# Designing a minibinder for a gammaproteobacterial phosphatase

The target is a phosphatase from Gammaproteobacteria, or possibly one domain of it: MLKVLKNYYQISKMIHTSAQPTVDQFSIIKNSNIETIINLAKTDSPNAIENEAEIASENSMDYIHIPVDFEKPTATELDSFFNIMEQFSNKNVLIHCAYNWRVSCFIYLYRVVKMNISKDIAEKDMLNVWQPNETWQIFINNNIKKRDEK

The starting minibinder is: MSEEVERELREAVEAALRSGRRHRVIIIEFDEDGPVVYEVDFPRYGDGQSVDEIVAAVKADARRRRRRR

Predicted complex (target, then binder):
């Protein structure tokens, strides 16, 4: 049952988000029909698992690592995330970082920019995870505004 | 490729060769020129290849993708 994952939040039928799972929780994740793990944490993030890619492969799950800098997120990191989300749109995915904070903001942007979900709906889901700090609010605003101009 | 990314990739390749089921591993590293994408699609890269051969092919593919853009 995925609700045992720290800071778990389900965005949609196929999109699950959480904080860093423990090593022991990967069997629960596999048995919950998750097909793909997307890790946005850096290797020096709290509770990071040194061999997470190996553990995912041992469970025959896809593994994607996009290390996102919590202090200085970039549009390049976001674009890589968008590309991955589109490639895996037909899979049951679990997206995690250390606390689900980076993930909640990146998934907000994906839903608004790529899926055309209303800002109000997407924001409610993000706020159930955390209230973005100033750095992340600026990042969000810039990446909404930048996409609208083009 | 950082030493950390290479270890991450090698460990995943070793585990995937034991598992036998189809899955993908994608590790992204960011430098001044943007993302470097290391991708392995099992079993395409598993049949008759060593870990060293798979890693070398993944590195070469990543350089080719970078050059196309």
């Amino acid at each position: 049952m995925l609700k045992v994952l720290k800071n778990y939040y389900q965005i949609s039928k196929m999109i699950h988000t959480s904080a860093q799972p423990t090593v022991d929780q990967f069997s629960i994740i596999k048995n919950s029909n998750i097909e793909t793990i997307i890790n946005l944490a850096k290797t020096d993030s709290p509770n990071a698992i040194e061999n997470e890619a190996e553990i995912a492969s041992e469970n025959s799950m896809d593994y994607i690592h996009i290390p996102v800098d919590f202090e200085k997120p970039t549009a390049t990191e976001l674009d890589s995330f968008f590309n991955i989300m589109e490639q895996f749109s037909n899979k049951n995915v679990l997206i995690h970082c250390a606390y689900n904070w980076r993930v909640s903001c990146f998934i907000y942007l994906y839903r608004v920019v790529k899926m055309n979900i209303s800002k109000d709906i997407a924001e409610k889901d993000m706020l159930n995870v955390w209230q973005p700090n100033e750095t992340w609010q600026i990042f969000i605003n810039n990446n909404i505004k930048k996409r609208d101009e083009k | 490729m950082s030493e950390e990314v290479e270890r991450e990739l090698r460990e995943a390749v070793e585990a995937a060769l034991r598992s036998g089921r189809r899955h993908r591993v994608i590790i992204i590293e960011f430098d001044e020129d943007g993302p470097v994408v290391y991708e392995v699609d099992f079993p395409r890269y598993g049949d008759g290849q060593s870990v060293d051969e798979i890693v070398a092919a993944v590195k070469a593919d990543a350089r080719r993708r970078r050059r196309r853009r």

Every structure and outcome here comes from prediction, with no affinity measured in the lab.

## The binder's helix and the edges of the site

How should Ala15Val rank against the starting design? Above it, in predicted binding. Ala15, on the binder's first helix, touches only the target's Glu54, while valine also reaches Ser57 and Glu58. The small branched side chain probably fills space that alanine leaves open, and the design improves even though the binder's Arg18 loses its salt bridges to Glu54 and Glu58. This variant becomes the baseline, the best design so far and the one the next round builds on.

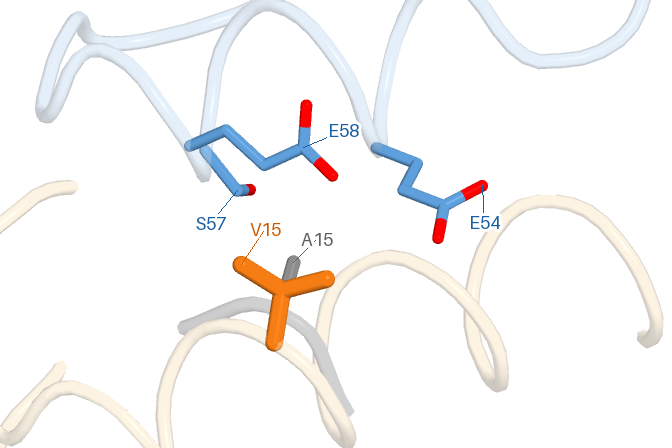
Ala15Val beside the target's Glu54, Ser57 and Glu58, with the old side chain in gray, the new one in orange and target residues in blue. These views use one predicted model apiece and draw its polar contacts as dashes; the text counts only contacts that most of the models share.

What do Val15Ile, Arg21Lys and Phe30Tyr together do to target engagement? They are predicted to weaken it greatly. In the baseline, the binder's loop residue Arg21 hydrogen-bonds to the target's Ser60, and Phe30, on its first strand, nestles among the target's Ile66, Pro67, Thr76, Glu77 and Ser80. The variant cannot be placed on the target reliably, so we have no new contacts to inspect and no way to single out a cause.

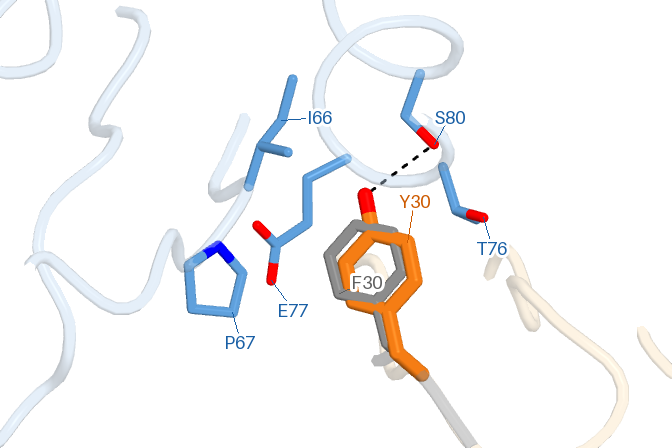
Phe30Tyr with the target's Ile66, Pro67, Thr76, Glu77 and Ser80.

Can Ala12Asp out-bind the baseline? No, it is predicted to fall far short. The helix residue Ala12 rests against the target's Ala53, whereas aspartate only grazes Ala53 and Glu54. The binder's Glu8 and Glu11 lose contacts too. A carboxylate beside a methyl group and another acid is a poor match, and it plausibly pushes this stretch of helix away.

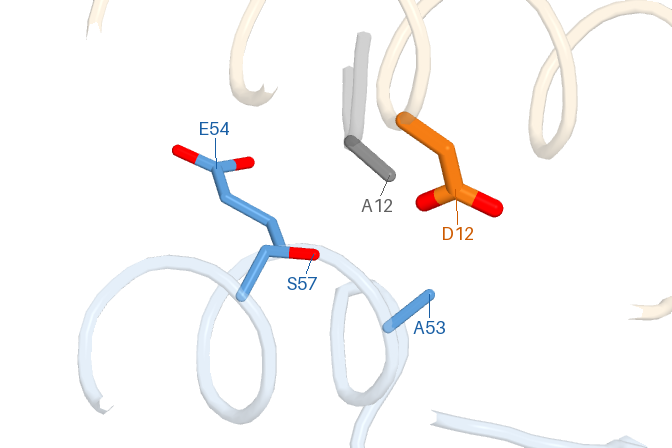
Ala12Asp near the target's Ala53, Glu54 and Ser57.

Where does a variant with Glu8Tyr, Phe30Trp and Pro35Gly rank? Far below the baseline, by prediction. Glu8 had touched the target's Ala53 and hydrogen-bonded to His65, while Phe30 and the second strand's Pro35 both met the target's Thr76. No trustworthy binding arrangement emerges for the variant. Larger rings could crowd the interface and glycine could loosen the strand, but neither idea can be checked here.

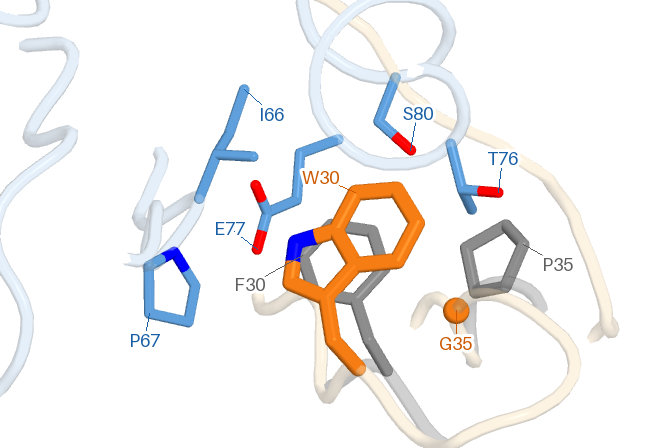
Phe30Trp and Pro35Gly, laid onto the earlier design's pose, with the target's Ile66, Pro67, Thr76, Glu77 and Ser80.

What follows from changing the helix with Glu8Val, Glu11Gly and Val15Arg? Much weaker predicted engagement. Val8 lacks the hydrogen bond to the target's His65, and Gly11 hardly meets Glu54, which Glu11 had leaned against. Arg15 keeps Glu54 but gives up Ser57 and Glu58, forming no salt bridge despite its acidic neighbors. Contact thins at every changed position, and glycine may also destabilize the helix.

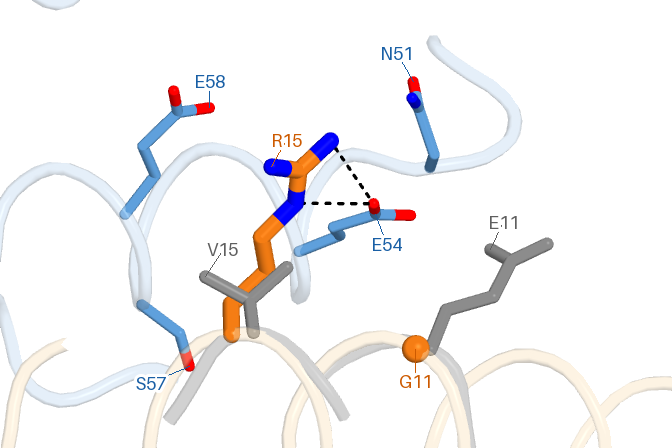
Val15Arg and Glu11Gly facing the target's Asn51, Glu54, Ser57 and Glu58.

## The paired strands and their hydrophobic neighbors

Can Ile26Phe bind more tightly than the baseline? No, the prediction puts it far behind. The binder's Ile26 pairs its backbone with the target's Tyr63 and His65, joining the two proteins strand to strand, and its side chain sits among Ile64, Ile84 and Phe88. Phenylalanine preserves the pairing but loses Ile84, and the binder's helix lets go of contacts with Ala53 and Glu54. Both side chains are hydrophobic, so shape is the likely problem: a flat ring fits differently from a branched chain.

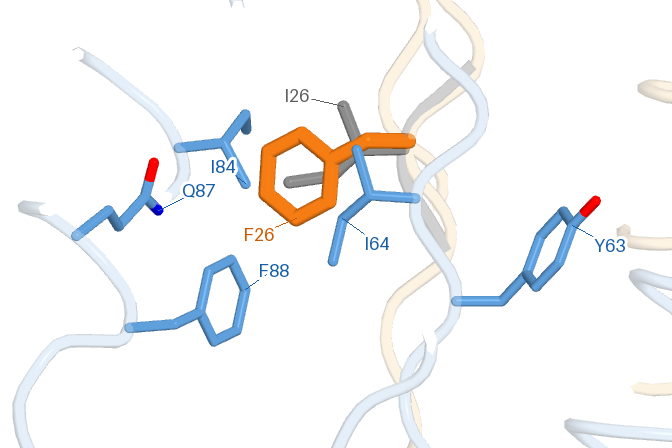
Ile26Phe among the target's Tyr63, Ile64, Ile84, Gln87 and Phe88.

How does the combination of Glu11Lys and Phe30Trp rank? Below the baseline in predicted binding. Lys11 still touches the target's Glu54 and removes a close pairing of negative charges, which ought to help. Trp30, however, keeps Ile66, Pro67 and Glu77 while losing Thr76 and Ser80, and the binder's Ile28 slips off Ile66. A poorly seated tryptophan may outweigh any electrostatic benefit, though this round does not separate the two.

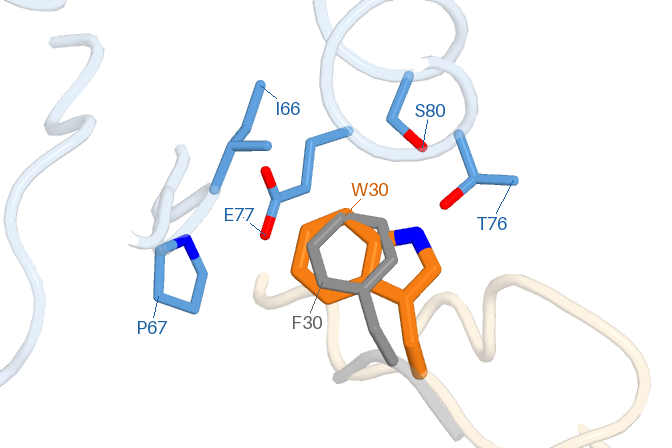
Phe30Trp with the target's Ile66, Pro67, Thr76, Glu77 and Ser80.

What happens to engagement with Ile26Leu and Phe30Tyr? It is expected to drop sharply. Leu26 holds the backbone pairing and the target's Ile64 but reaches neither Ile84 nor Phe88. Tyr30 loses the target's Ile66 and Ser80. These substitutions look conservative, yet moving a branch point or adding a hydroxyl can be enough to disturb a close fit. Either or both could be responsible.

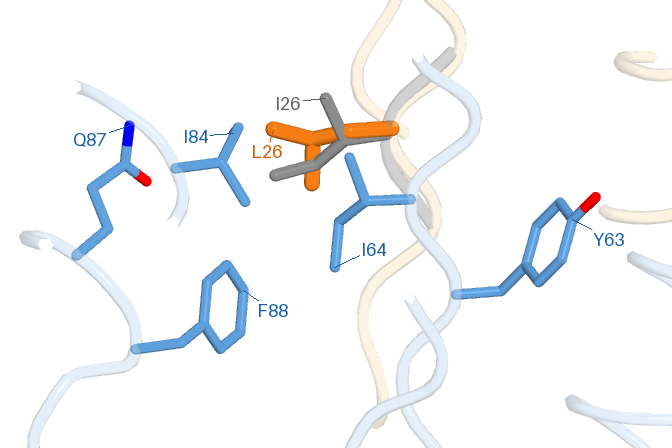
Ile26Leu among the target's Tyr63, Ile64, Ile84, Gln87 and Phe88.

Can Glu4Asp, Ile26Gln and Ile27Thr together overtake the baseline? No, they leave predicted binding far weaker. Asp4, on the helix, retains glutamate's hydrogen bond to the target's Thr43. Gln26 finds a hydrogen bond to Gln87 but abandons Ile84 and Phe88, and the binder's Arg24 loses its own bond to Gln87. Thr27 only brushes the target's His65, where isoleucine had made steady contact. The more polar strand seems to give up hydrophobic packing for little return.

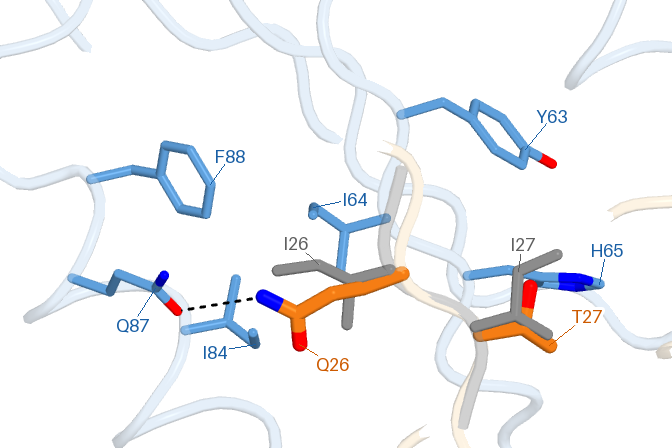
Ile26Gln and Ile27Thr along the target's Tyr63, Ile64, His65, Ile84, Gln87 and Phe88.

Where should Glu4Ser with Phe30Tyr be ranked? Far below the baseline, according to the prediction. The short Ser4 no longer holds the target's Thr43. Tyr30 gains a hydrogen bond to Ser80 and stays against Thr76 and Glu77, but leaves Ile66 and Pro67. The binder thus loosens its grip on both the helix and strand sides, and the new hydrogen bond apparently cannot compensate.

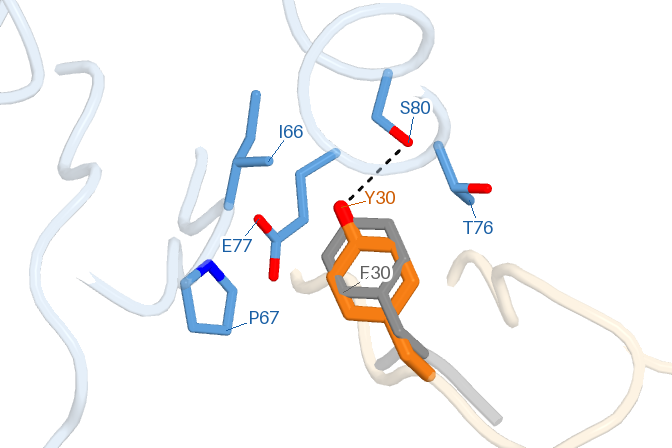
Phe30Tyr beside the target's Ile66, Pro67, Thr76, Glu77 and Ser80.

## Around the target's Ala53, Glu54 and His65

What is the consequence of Glu8Ile and Ile27Val? Weaker predicted engagement. Ile8 cannot make glutamate's hydrogen bond to the target's His65 and only skims that residue and Ala53. Val27, a carbon shorter than isoleucine, also draws back from His65. Both substitutions reduce contact with the same histidine, which may explain the decline.

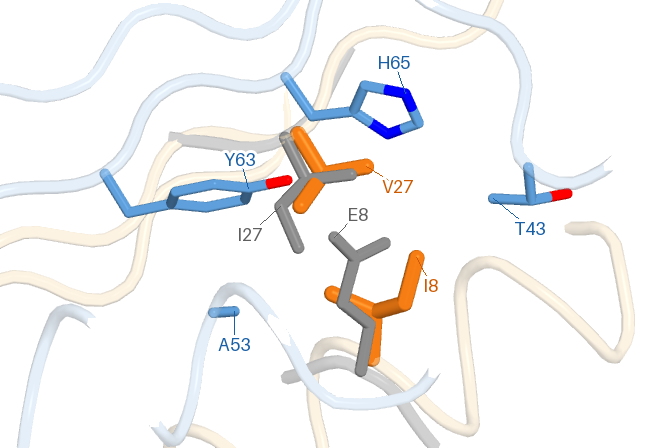
Glu8Ile and Ile27Val near the target's Thr43, Ala53, Tyr63 and His65.

Can Glu11Arg with His23Val out-bind the baseline? Yes, it is predicted to. Arg11 removes the like-charge pairing with the target's Glu54, stays against that residue and extends to Asn51. Val23, on the first strand, keeps contact with the target's Ser57 without histidine's hydrogen bond. Elsewhere, the binder's Arg18 regains its salt bridge to Glu58, and Glu8 switches its hydrogen bond from His65 to the backbone of Ala53.

Charge relief is an appealing explanation, but lysine offered it too, in a variant with Trp30 that ranked lower. Valine could also contribute, since it favors strands. Both substitutions enter the baseline, with the credit undivided.

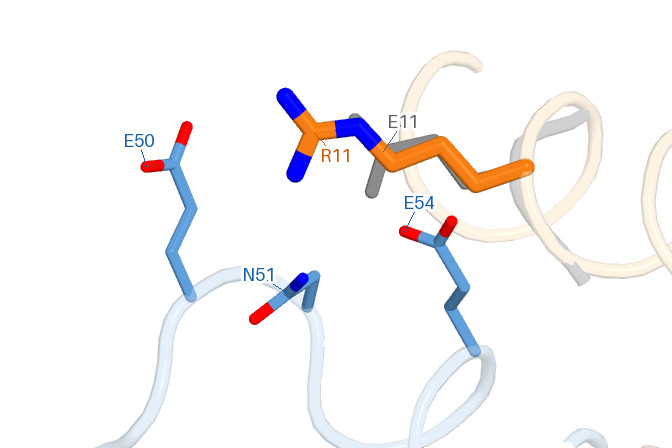
Glu11Arg with the target's Glu50, Asn51 and Glu54.

## Side chains along the strand and helix

How does Ile28His rank against this new baseline? Lower in predicted binding. The binder's Ile28 pairs its backbone with the target's His65. Histidine keeps that pairing, adds a hydrogen bond to the same backbone and touches Ile66 and Ile84, although the binder's Glu8 loses its bond to Ala53. The contacts do not readily explain the result. One possibility is that burying a polar ring beside isoleucines costs more than it returns.

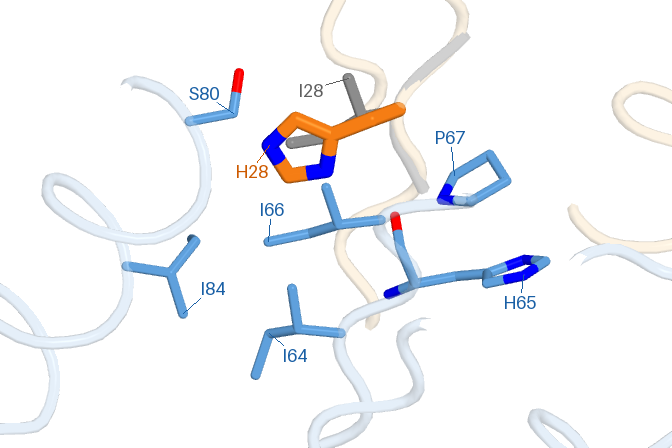
Ile28His with the target's Ile64, His65, Ile66, Pro67, Ser80 and Ile84.

What do Glu8Pro and Phe30Met mean for engagement? A large predicted loss. Pro8 gives up the hydrogen bond to the target's Ala53, and proline tends to distort a helix. Of the target residues that surrounded Phe30, methionine retains only Glu77. A flexible chain seems a poor stand-in for the broad ring, though the proline may account for much of the decline.

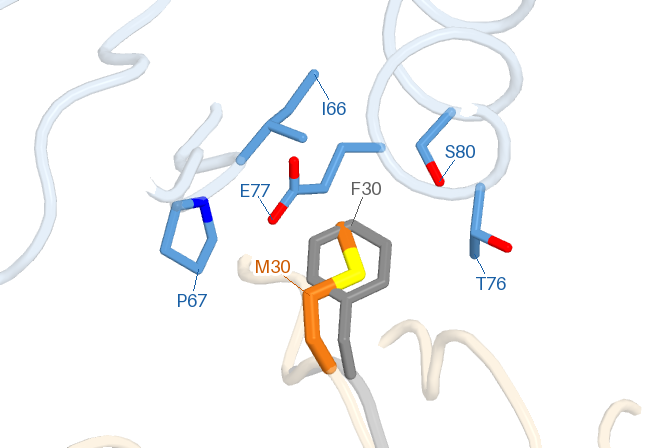
Phe30Met with the target's Ile66, Pro67, Thr76, Glu77 and Ser80.

Can Val15Ile by itself beat the baseline? No, it is predicted to fall short. Isoleucine still meets the target's Glu54 and Glu58 but loses Ser57, as does the binder's Val23. Taken with the alanine result, this suggests a narrow size preference, in which valine fills the space and an extra carbon disturbs the fit.

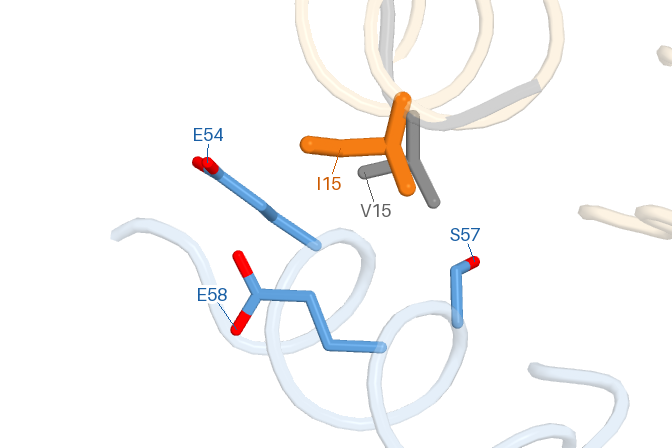
Val15Ile against the target's Glu54, Ser57 and Glu58.

Where does a variant with Glu8Gln, Arg22Pro and Arg44Lys rank? Above the baseline, by prediction. Gln8 gives up the hydrogen bond to the target's Ala53 and makes only glancing contact with Thr43, Glu50, Ala53, Tyr63 and His65. The binder's loop positions 22 and 44 have no stable target contact before or after, so the contacts leave the gain unexplained. Removing a negative charge near the target's Glu50 might help, as might stiffening a loop with proline. All three substitutions are kept.

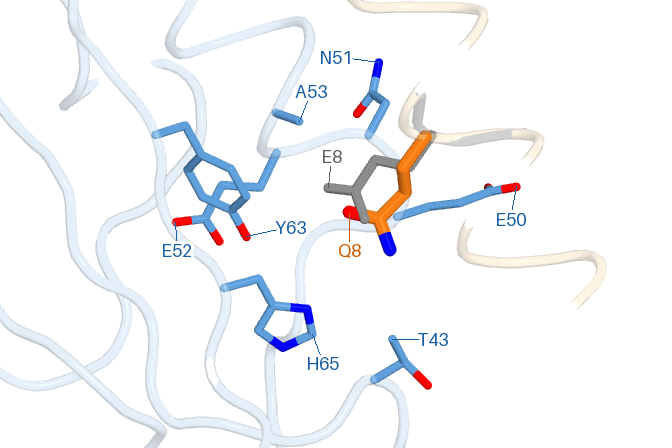
Glu8Gln near the target's Thr43, Glu50, Ala53, Tyr63 and His65.

## What this target wants from a binder

The best design overall carries Glu8Gln, Glu11Arg, Ala15Val, Arg22Pro, His23Val and Arg44Lys. Its modelled interface is confident, and its predicted binding is far better than the starting design's.

Its sequence is: MSEEVERQLRRAVEVALRSGRPVRVIIIEFDEDGPVVYEVDFPKYGDGQSVDEIVAAVKADARRRRRRR

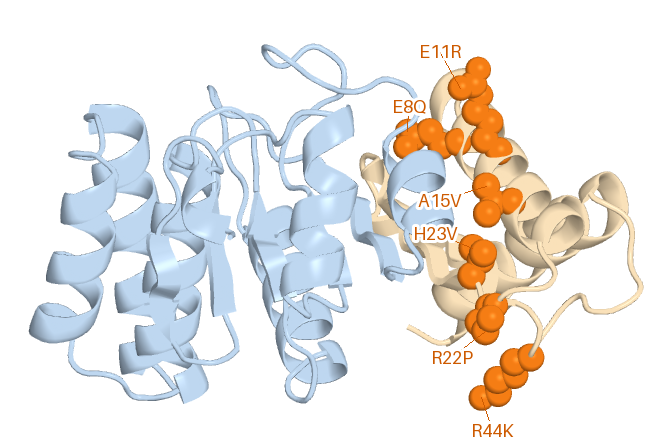
The whole final complex, with the target in pale blue, the binder in pale orange and side chains that differ from the start as orange spheres.

The predictions favor a binder strand that pairs with the target's Tyr63 and His65 through positions 24, 26 and 28, backed by well-fitted hydrophobic side chains. Isoleucine suits position 26, against the target's Ile64, Ile84 and Phe88, and is also favored at 27 and 28. Phenylalanine suits position 30, spanning the target's Ile66, Pro67, Thr76, Glu77 and Ser80. Every variant that replaced it ranked lower, though each carried other substitutions.

On the helix, the predictions favor positive charge facing the target's acids. In the best design, the binder's Arg7 forms a salt bridge with Glu50, Arg11 with Glu54, and Arg18 with Glu54 and Glu58. Position 15 prefers compact valine, while Glu4 holds the target's Thr43. Polar glutamine at position 8 and valine at 23 belong to improved designs, but neither was tested alone.

The clearest things to avoid are aspartate at binder position 12, isoleucine at 15, phenylalanine at 26 and histidine at 28, each of which lowers predicted binding on its own. Extra hydrogen bonds or salt bridges are no guarantee of a better prediction, especially when the strand's hydrophobic fit suffers.